A tryptophan on one strand of UPF0102 protein RS24_01675, from Alphaproteobacteria, lay at the heart of this binding site, beside a helix bearing both arginines and aliphatic side chains. The starting design, a 91-residue minibinder, met this target mainly through its first strand and second helix. All structures here were predicted, and effects on binding were estimated from the modelled interfaces rather than measured.

Target sequence: MIFTEKKKLQNKKIQAYRRGIRAEIVAGLYLSVTGWRVLVWRWKCPLGEIDLVAKRGKIISFIEVKARRNEQAAIDSITAHQWRRISNAADLFMARHGQYADCSWRFDAIIIVPRKWPRRFKNMWLD

Starting binder, the first incumbent: MFFLGMFLESKSNPDKEHQVSFLIKKNGMIIKPSNGSPSKYSKTSEEAYKYIKELAEKVDGEFEYLESEEAFKEFFELALEELEKFLEELQ

Computed backbone of the complex, before any changes:
């Protein structure tokens, strides 16, 4: 039934939305308790988008969040193409926000695996 | 208590951005705009969403991920739920 199939697609989209939002909330909590201030959630620009931007001292972290059943699958899911898009977006973020001109920055991943504490993988992209 | 921010993007001028931050608390959320508008504590998703819509109208903008009241309600509820779980695990 076309009626039933449309409802199933909508439910699938809603569940994916909830999973994405939940993972990013958990990552934000993890950042907060580890001394980071989340500057922006889901920063979008013409060059790309960044899941979280956080600051601790003079360091800005541009963060990709992945929730997967295991850590290796999550790490492997972030491609070089995706990191390049994140890097391009980060360049624009730094250009638009001169108040951070004295900060260094890096690219990190936060990996969410069920029933485990979030893990941060530092320096996922050089340059 | 934790802090999430997002930018309102103007539809008429995409180079204009205004940040709105959410300070997540146990029983609600503080909506904290960067543009001089007052911060507002909201205990319900309905109150918070109303204020966010008012802020968006001032800048001719919208939140791409929070454009519906239902989507924002889910964000609001999930944020409070996850905060409570997180605090219980830190004891």
């Amino acid at each position: 039934m076309i009626f039933t199939e449309k409802k199933k697609l909508q439910n699938k989209k809603i569940q994916a939305y909830r999973r994405g939002i939940r993972a990013e909330i958990v990552a934000g909590l993890y950042l907060s308790v580890t001394g980071w201030r989340v500057l922006v959630w889901r920063w979008k620009c013409p060059l790309g988008e960044i899941d979280l931007v956080a600051k601790r001292g003079k360091i800005i972290s541009f963060i990709e969040v992945k929730a997967r059943r295991n850590e290796q699958a999550a790490i492997d899911s972030i491609t070089a193409h995706q990191w390049r898009r994140i890097s391009n977006a980060a360049d624009l973020f730094m250009a638009r926000h001169g108040q951070y001109a004295d900060c260094s920055w890096r690219f990190d991943a936060i990996i969410i695996v069920p029933r485990k504490w979030p893990r941060r993988f530092k320096n996922m992209w050089l340059d | 208590m934790f802090f999430l921010g997002m930018f309102l993007e103007s539809k008429s001028n995409p180079d204009k951005e205004h940040q709105v931050s959410f300070l997540i608390k146990k029983n609600g959320m503080i909506i904290k705009p960067s543009n001089g508008s007052p911060s507002k504590y909201s205990k319900t998703s309905e109150e918070a969403y109303k204020y966010i819509k008012e802020l968006a109208e001032k800048v001719d903008g919208e939140f791409e991920y929070l454009e519906s009241e239902e989507a924002f309600k889910e964000f609001f509820e999930l944020a409070l739920e996850e905060l409570e779980k997180f605090l219980e695990e830190l004891q």

## Mutant 1: E74M, F75E, L78Y

Combining E74M, F75E and L78Y in the binder's second helix gave a large predicted loss. In the incumbent, Glu74 formed a salt bridge with target Arg18, Phe75 lay against target Ile25 and Trp41, and Leu78 touched target Arg18 and Ile21. The mutant could not be placed reliably on the target. Removing a charge pair while pushing a carboxylate into a hydrophobic patch was a plausible cause, though no single mutation could be blamed.

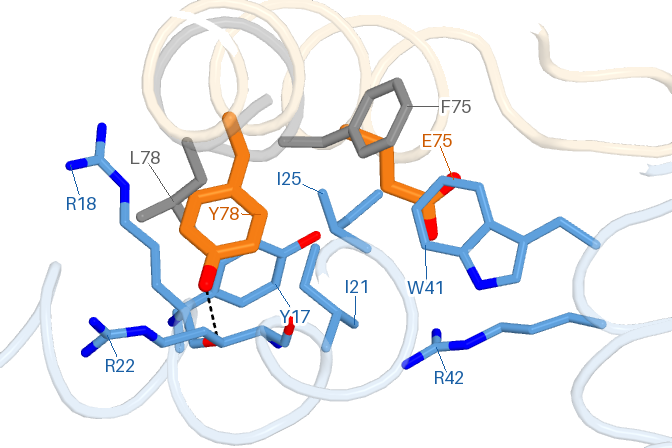
L78Y and F75E near target Arg18, Ile21, Ile25 and Trp41, with old side chains in gray, new ones in orange and target residues in blue. Each close-up shows one of several predicted models, with close polar atoms joined by dashes; the description keeps to bonds found in a majority of the models.

## Mutant 2: Y65S

The loop mutation Y65S was predicted to be neutral and was not kept. Binder Tyr65 rested against target Arg42. Serine preserved that contact and added a hydrogen bond to the backbone of target Trp41, which perhaps compensated for the missing ring.

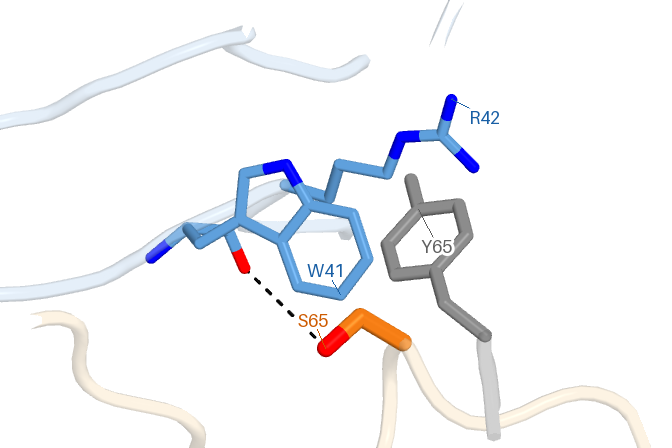
Y65S beside target Trp41 and Arg42, with the old binder superimposed on the new pose.

## Mutant 3: F7I

F7I, in the first strand, left predicted binding about the same, and the incumbent stayed. Binder Phe7 reached target Val40, Trp43, Phe93 and His97, whereas isoleucine reached only Val40 and His97. Elsewhere, binder Glu17 picked up target His97 and binder Leu4 lost target Trp41. The contacts with the target's Trp43 and Phe93 rings apparently contributed little.

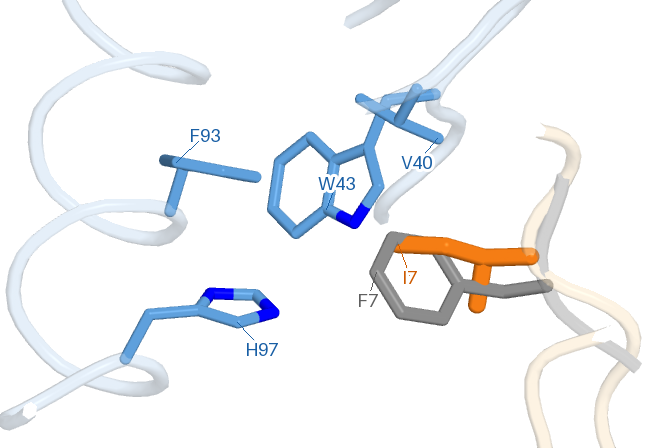
F7I with target Val40, Trp43, Phe93 and His97.

## Mutant 4: E82D

E82D was predicted to be strongly deleterious. From the second helix, binder Glu82 made a salt bridge with target Arg22 and also lay along target Ile25 and Val26. With aspartate, no dependable binding pose emerged. Since aspartate retains the charge but is one methylene shorter, reach may have mattered, as may its lower helix propensity.

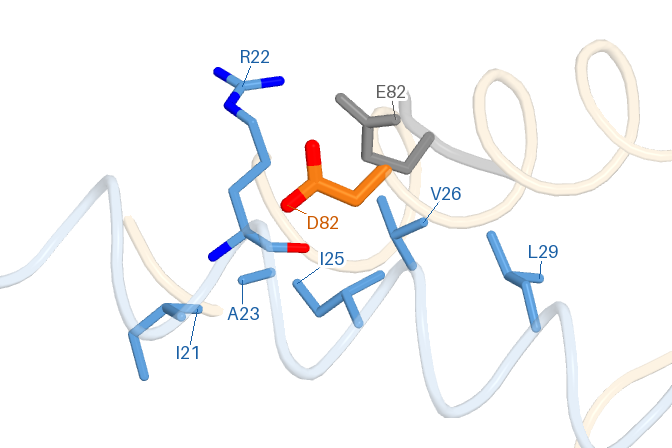
E82D near target Arg22, Ile25 and Val26, with the mutant superimposed on the incumbent's pose.

## Mutant 5: F7L

With F7L, the predicted effect was negligible, so phenylalanine remained. Leucine held on to target Val40 but gave up target Trp43, Phe93 and His97, while binder Tyr65 gained a hydrogen bond to the backbone of target Arg42. Together with F7I, this suggested that a smaller hydrophobic side chain sufficed here.

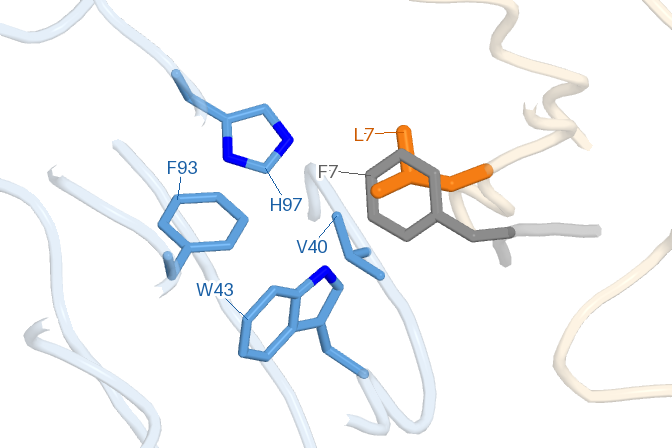
F7L with target Val40, Trp43, Phe93 and His97.

## Mutant 6: L66Y, F75R, L78F

L66Y, F75R and L78F together were predicted to destabilize the complex severely. Binder Leu66, in a loop, had no consistent partner, but Phe75 and Leu78 covered target Ile21, Ile25 and Trp41. The mutant's placement was too uncertain for new contacts to be read. As in mutant 1, a charge at position 75 came with a ring at 78, and either could have disrupted the fit to this nonpolar surface.

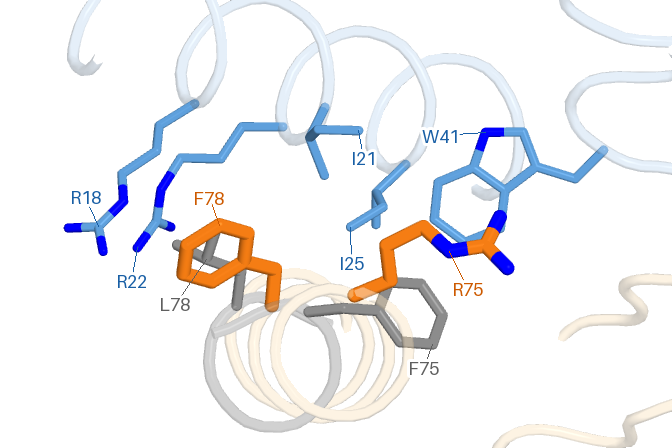
L78F and F75R near target Arg18, Ile21, Ile25 and Trp41.

## Mutant 7: L78K

The L78K mutant was predicted to bind far more weakly. Binder Leu78 had sat against target Arg18 and Ile21, and lysine left the model without a trustworthy arrangement of the chains. A positive charge probably suited neither the nonpolar isoleucine nor the target's nearby Arg18 and Arg22.

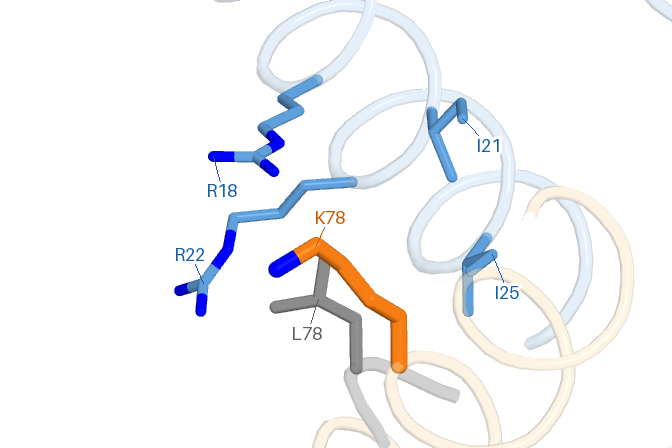
L78K among target Arg18, Ile21, Arg22 and Ile25.

## Mutant 8: L66Y

On its own, L66Y produced no appreciable predicted change and was set aside. Tyrosine reached target Trp41 from a loop position where leucine had made no lasting contact, yet the added packing brought no evident benefit. This tolerance pointed to the helix mutations as the likelier cause of the loss in mutant 6.

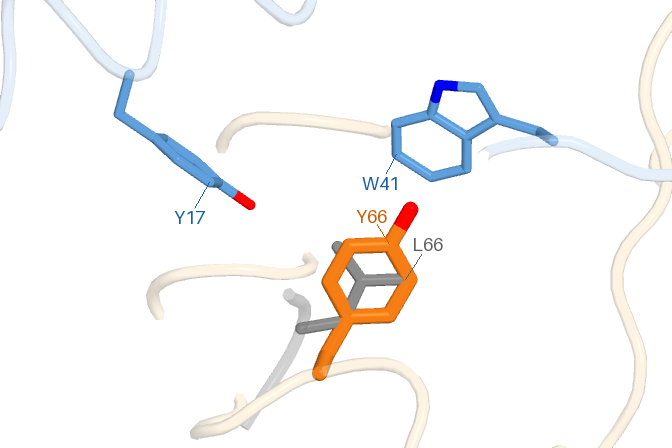
L66Y with target Tyr17 and Trp41.

## Mutant 9: F2Y, E64K, E74D

F2Y, E64K and E74D yielded a predicted gain, and this mutant became the incumbent. Binder Phe2 had touched target Ile25 and Leu29; tyrosine kept Leu29 and shifted toward target Ser32 and Val33. Binder Asp74 preserved the salt bridge with target Arg18 but lost the packing that glutamate had made there. In the loop, Glu64 had rested on target Lys44, whereas Lys64 found no regular partner. These contacts did not readily explain the gain, and the mutant could not separate the three contributions.

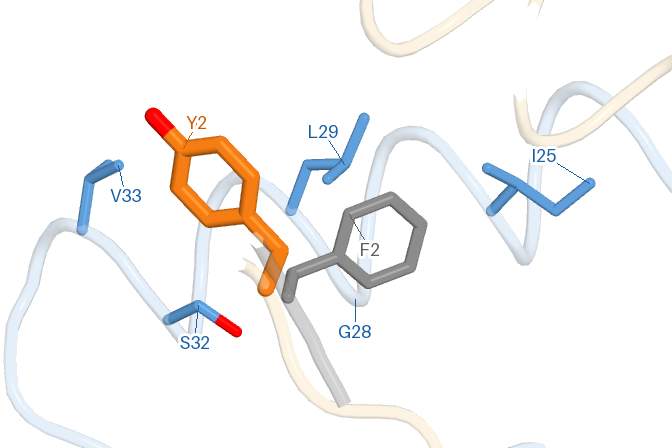
F2Y near target Ile25, Leu29, Ser32 and Val33.

## Mutant 10: G5V

The predicted effect of G5V was negative. Binder Gly5, in the first strand, had made a backbone-to-backbone hydrogen bond with target Trp41. Valine touched target Leu39 instead, while binder Gln19 lost its hydrogen bond to that leucine's backbone and binder Phe3 lost contact with target Arg37. Valine usually suits strands, but here its branched side chain probably kept the two backbones apart.

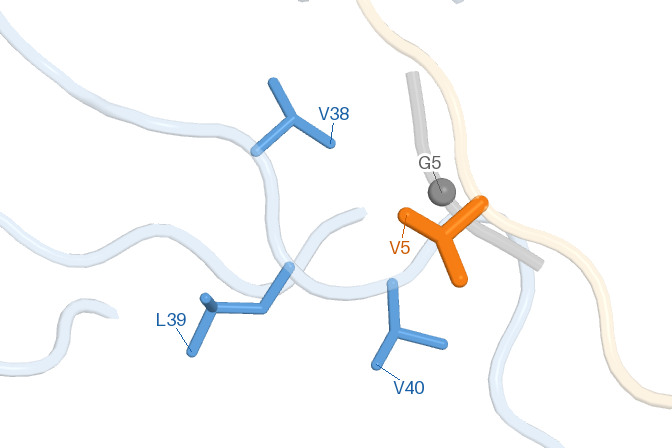
G5V beside target Val38, Leu39 and Val40.

## Mutant 11: Y2F, Y65S, L78I

The combination of Y2F, Y65S and L78I was predicted to be beneficial, and all three were carried forward. The restored Phe2 returned to target Ile25 and Leu29. Binder Tyr65 had lain across target Arg42, Trp43 and Lys44; serine stayed against Arg42 and hydrogen-bonded to the backbone of target Trp41 and Arg42. Binder Ile78 retained leucine's contacts with target Arg18, Ile21 and Arg22 and added Ile25.

Along the second helix, Ala71 and Asp74 gained packing against target Tyr17 and Arg18, while Phe86 and Leu90 lost target Tyr30 and Trp117, respectively. Better hydrophobic fit and backbone bonding may both have helped, but Y65S alone had been neutral in the starting design, and the credit belonged to the set.

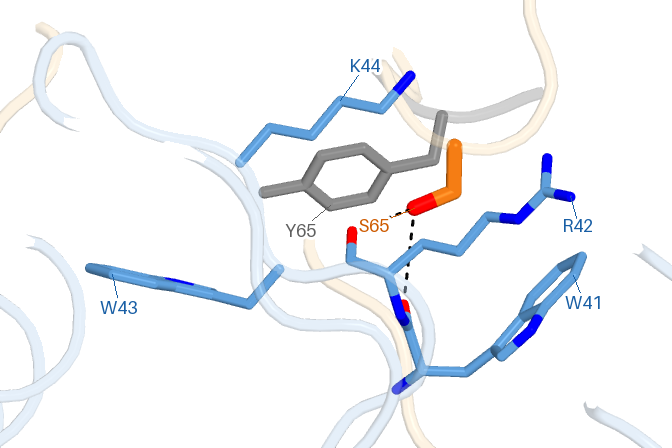
Y65S with target Trp41, Arg42, Trp43 and Lys44.

## Mutant 12: F75V

F75V was predicted to be neutral, leaving the incumbent in place. Valine kept phenylalanine's contact with target Trp41 and exchanged target Ile25 for Ile21. Binder Phe7 gained target Phe93, while binder Leu4, Leu66 and Ala71 each lost some packing. Position 75 seemed not to require a ring, at least when its replacement was nonpolar.

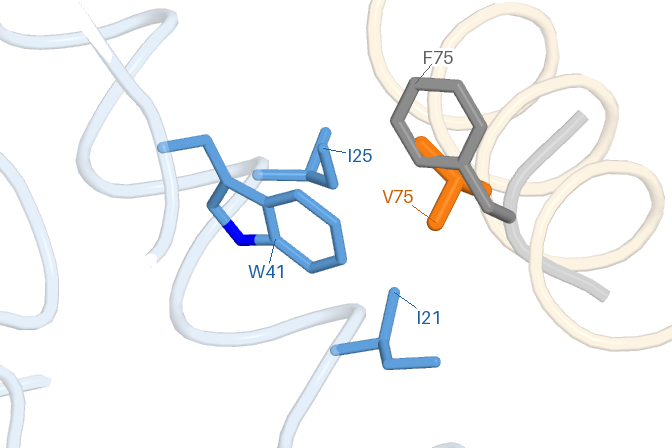
F75V with target Ile21, Ile25 and Trp41.

## Mutant 13: P14V, D15G, L83F

P14V, D15G and L83F made little difference to predicted binding and were not retained. Target Arg96 had been held by a hydrogen bond to the backbone of binder Pro14 and a salt bridge with binder Asp15, and the mutated loop lost both. In the helix, Phe83 settled against target Leu29, which leucine had only grazed. Either these changes offset each other or none mattered much.

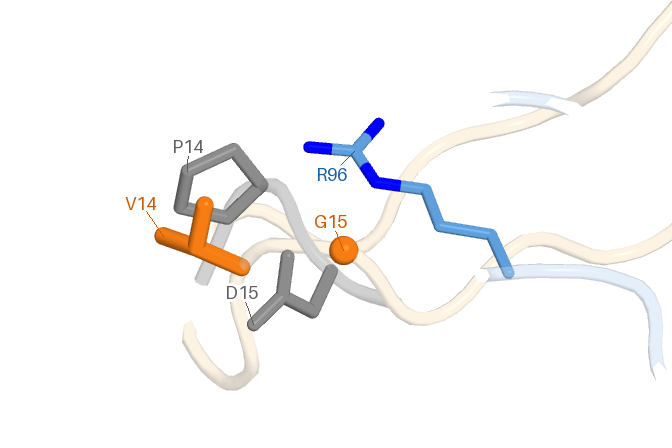
D15G and P14V near target Arg96.

## Mutant 14: F3Q

With F3Q, the binder was predicted to bind much more tightly, making this mutant the incumbent. Binder Phe3, in the first strand, had leaned on target Arg37 and Val38. Gln3 instead hydrogen-bonded to the backbone of target Val38, and its own backbone bonded to target Ser32.

Binder Phe2 gained target Gly28 and binder Phe7 gained target Phe93, although binder Leu4 lost target Trp41 and binder Glu17 lost its links to target Trp43 and Arg96. An amide can satisfy exposed backbone groups as a phenyl ring cannot, so glutamine probably seated the strand more precisely.

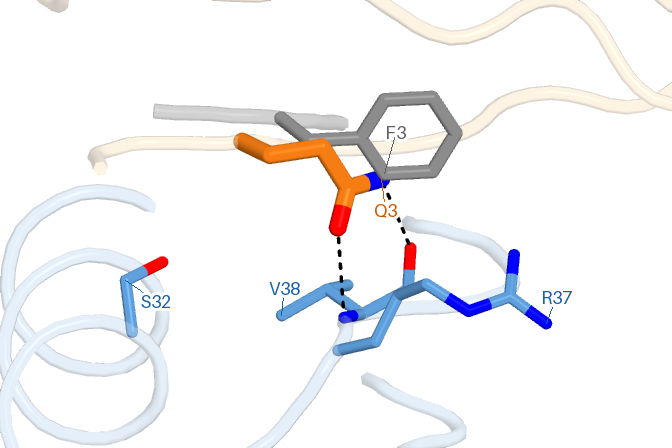
F3Q with target Ser32, Arg37 and Val38.

## Mutant 15: K64E

The reversion K64E brought a predicted loss, so lysine stayed. Binder Lys64 only brushed target Lys44, whereas glutamate packed against it, and binder Glu17 regained its salt bridge with target Arg96. Simple charge pairing would have favored glutamate, and the contacts did not explain the result. It did suggest that E64K had contributed to the gain in mutant 9.

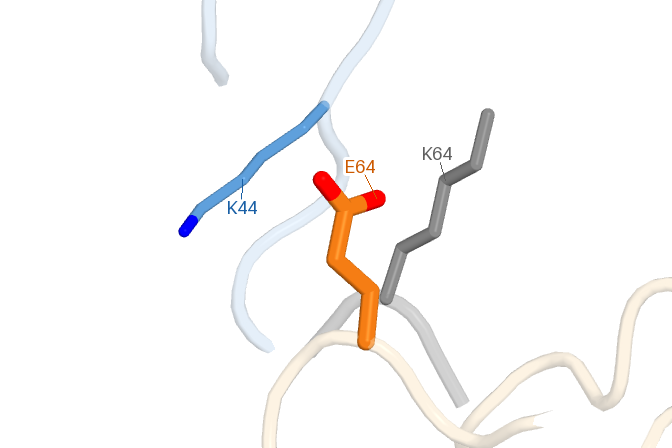
K64E beside target Lys44.

## Mutant 16: F2T, L4M, E67M

For F2T, L4M and E67M, the predicted effect was strongly negative. Binder Thr2 touched target Leu29 and Ser32 but lacked phenylalanine's contacts with target Ile25 and Gly28. Binder residue 4 moved from target Gly28 and Val38 to Ile25 and Trp41, and residue 67 traded a salt bridge with target Lys44 for contact with Trp41.

Binder Gln3 also lost its hydrogen bonds to target Ser32 and Val38, and binder Gly5 its backbone bond to Val38. The first strand may have slipped, though the responsible mutation was not isolated.

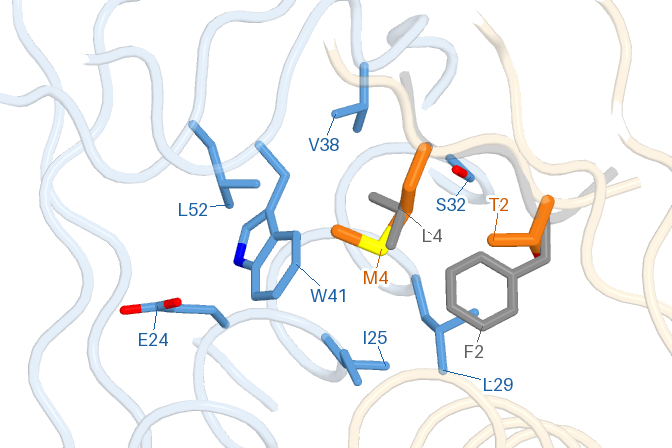
L4M and F2T near target Ile25, Leu29, Ser32, Val38 and Trp41.

## Mutant 17: K64W, E67L, E82L

K64W, E67L and E82L were predicted to destabilize the complex greatly. Binder Trp64 spread over target Lys44, Cys45 and Pro46, where lysine had made scant contact. Binder Leu67 touched target Trp41, and Leu82 kept glutamate's packing against target Arg22, Ile25 and Val26. However, the salt bridges from these positions to target Lys44 and Arg22 vanished, along with the same strand hydrogen bonds as in mutant 16. The extra packing and a new salt bridge from binder Glu9 to target Arg96 apparently could not compensate.

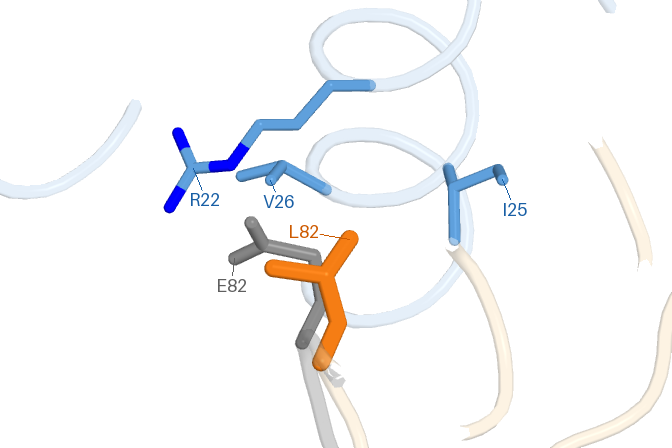
E82L with target Arg22, Ile25 and Val26.

## The resulting design

The best design overall was mutant 14, which carried F3Q, E64K, Y65S, E74D and L78I and was predicted to bind far more tightly than the starting binder.

Final sequence: MFQLGMFLESKSNPDKEHQVSFLIKKNGMIIKPSNGSPSKYSKTSEEAYKYIKELAEKVDGEFKSLESEEAFKDFFEIALEELEKFLEELQ

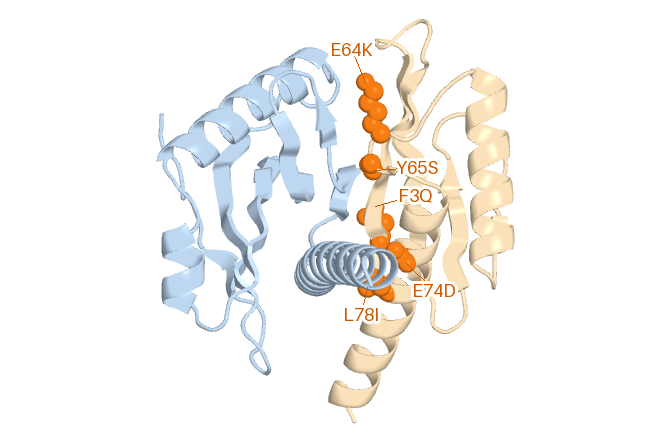
The whole final complex, with the target in pale blue, the binder in pale orange and side chains that differ from the start as orange spheres.

## What this target wants

The predictions favored a first strand hydrogen-bonded closely to target Val38 and Trp41. Glutamine at binder position 3 gave the clearest single gain, and glycine at 5 seemed to allow the close approach. Binder Phe2 and Leu4 supplied neighboring hydrophobic packing, while position 7 accepted phenylalanine, isoleucine or leucine. In the binder's loop, the favored combination was Lys64, Ser65 bonded to the target backbone, and Glu67 paired with target Lys44.

On the second helix, the models favored nonpolar residues over target Ile21, Ile25 and Trp41: phenylalanine or valine at 75, and isoleucine or leucine at 78. Flanking acids met target Arg18 and Arg22, with aspartate or glutamate at 74 and full-length glutamate at 82.

The predictions argued against binder Val5, Glu64, Lys78 and Asp82 individually. They also disfavored combinations that paired a charge at 75 with a ring at 78, or that replaced salt-bridging glutamates with hydrophobic residues. Added packing alone was a poor guide to predicted affinity, especially when the first strand's hydrogen bonds were lost.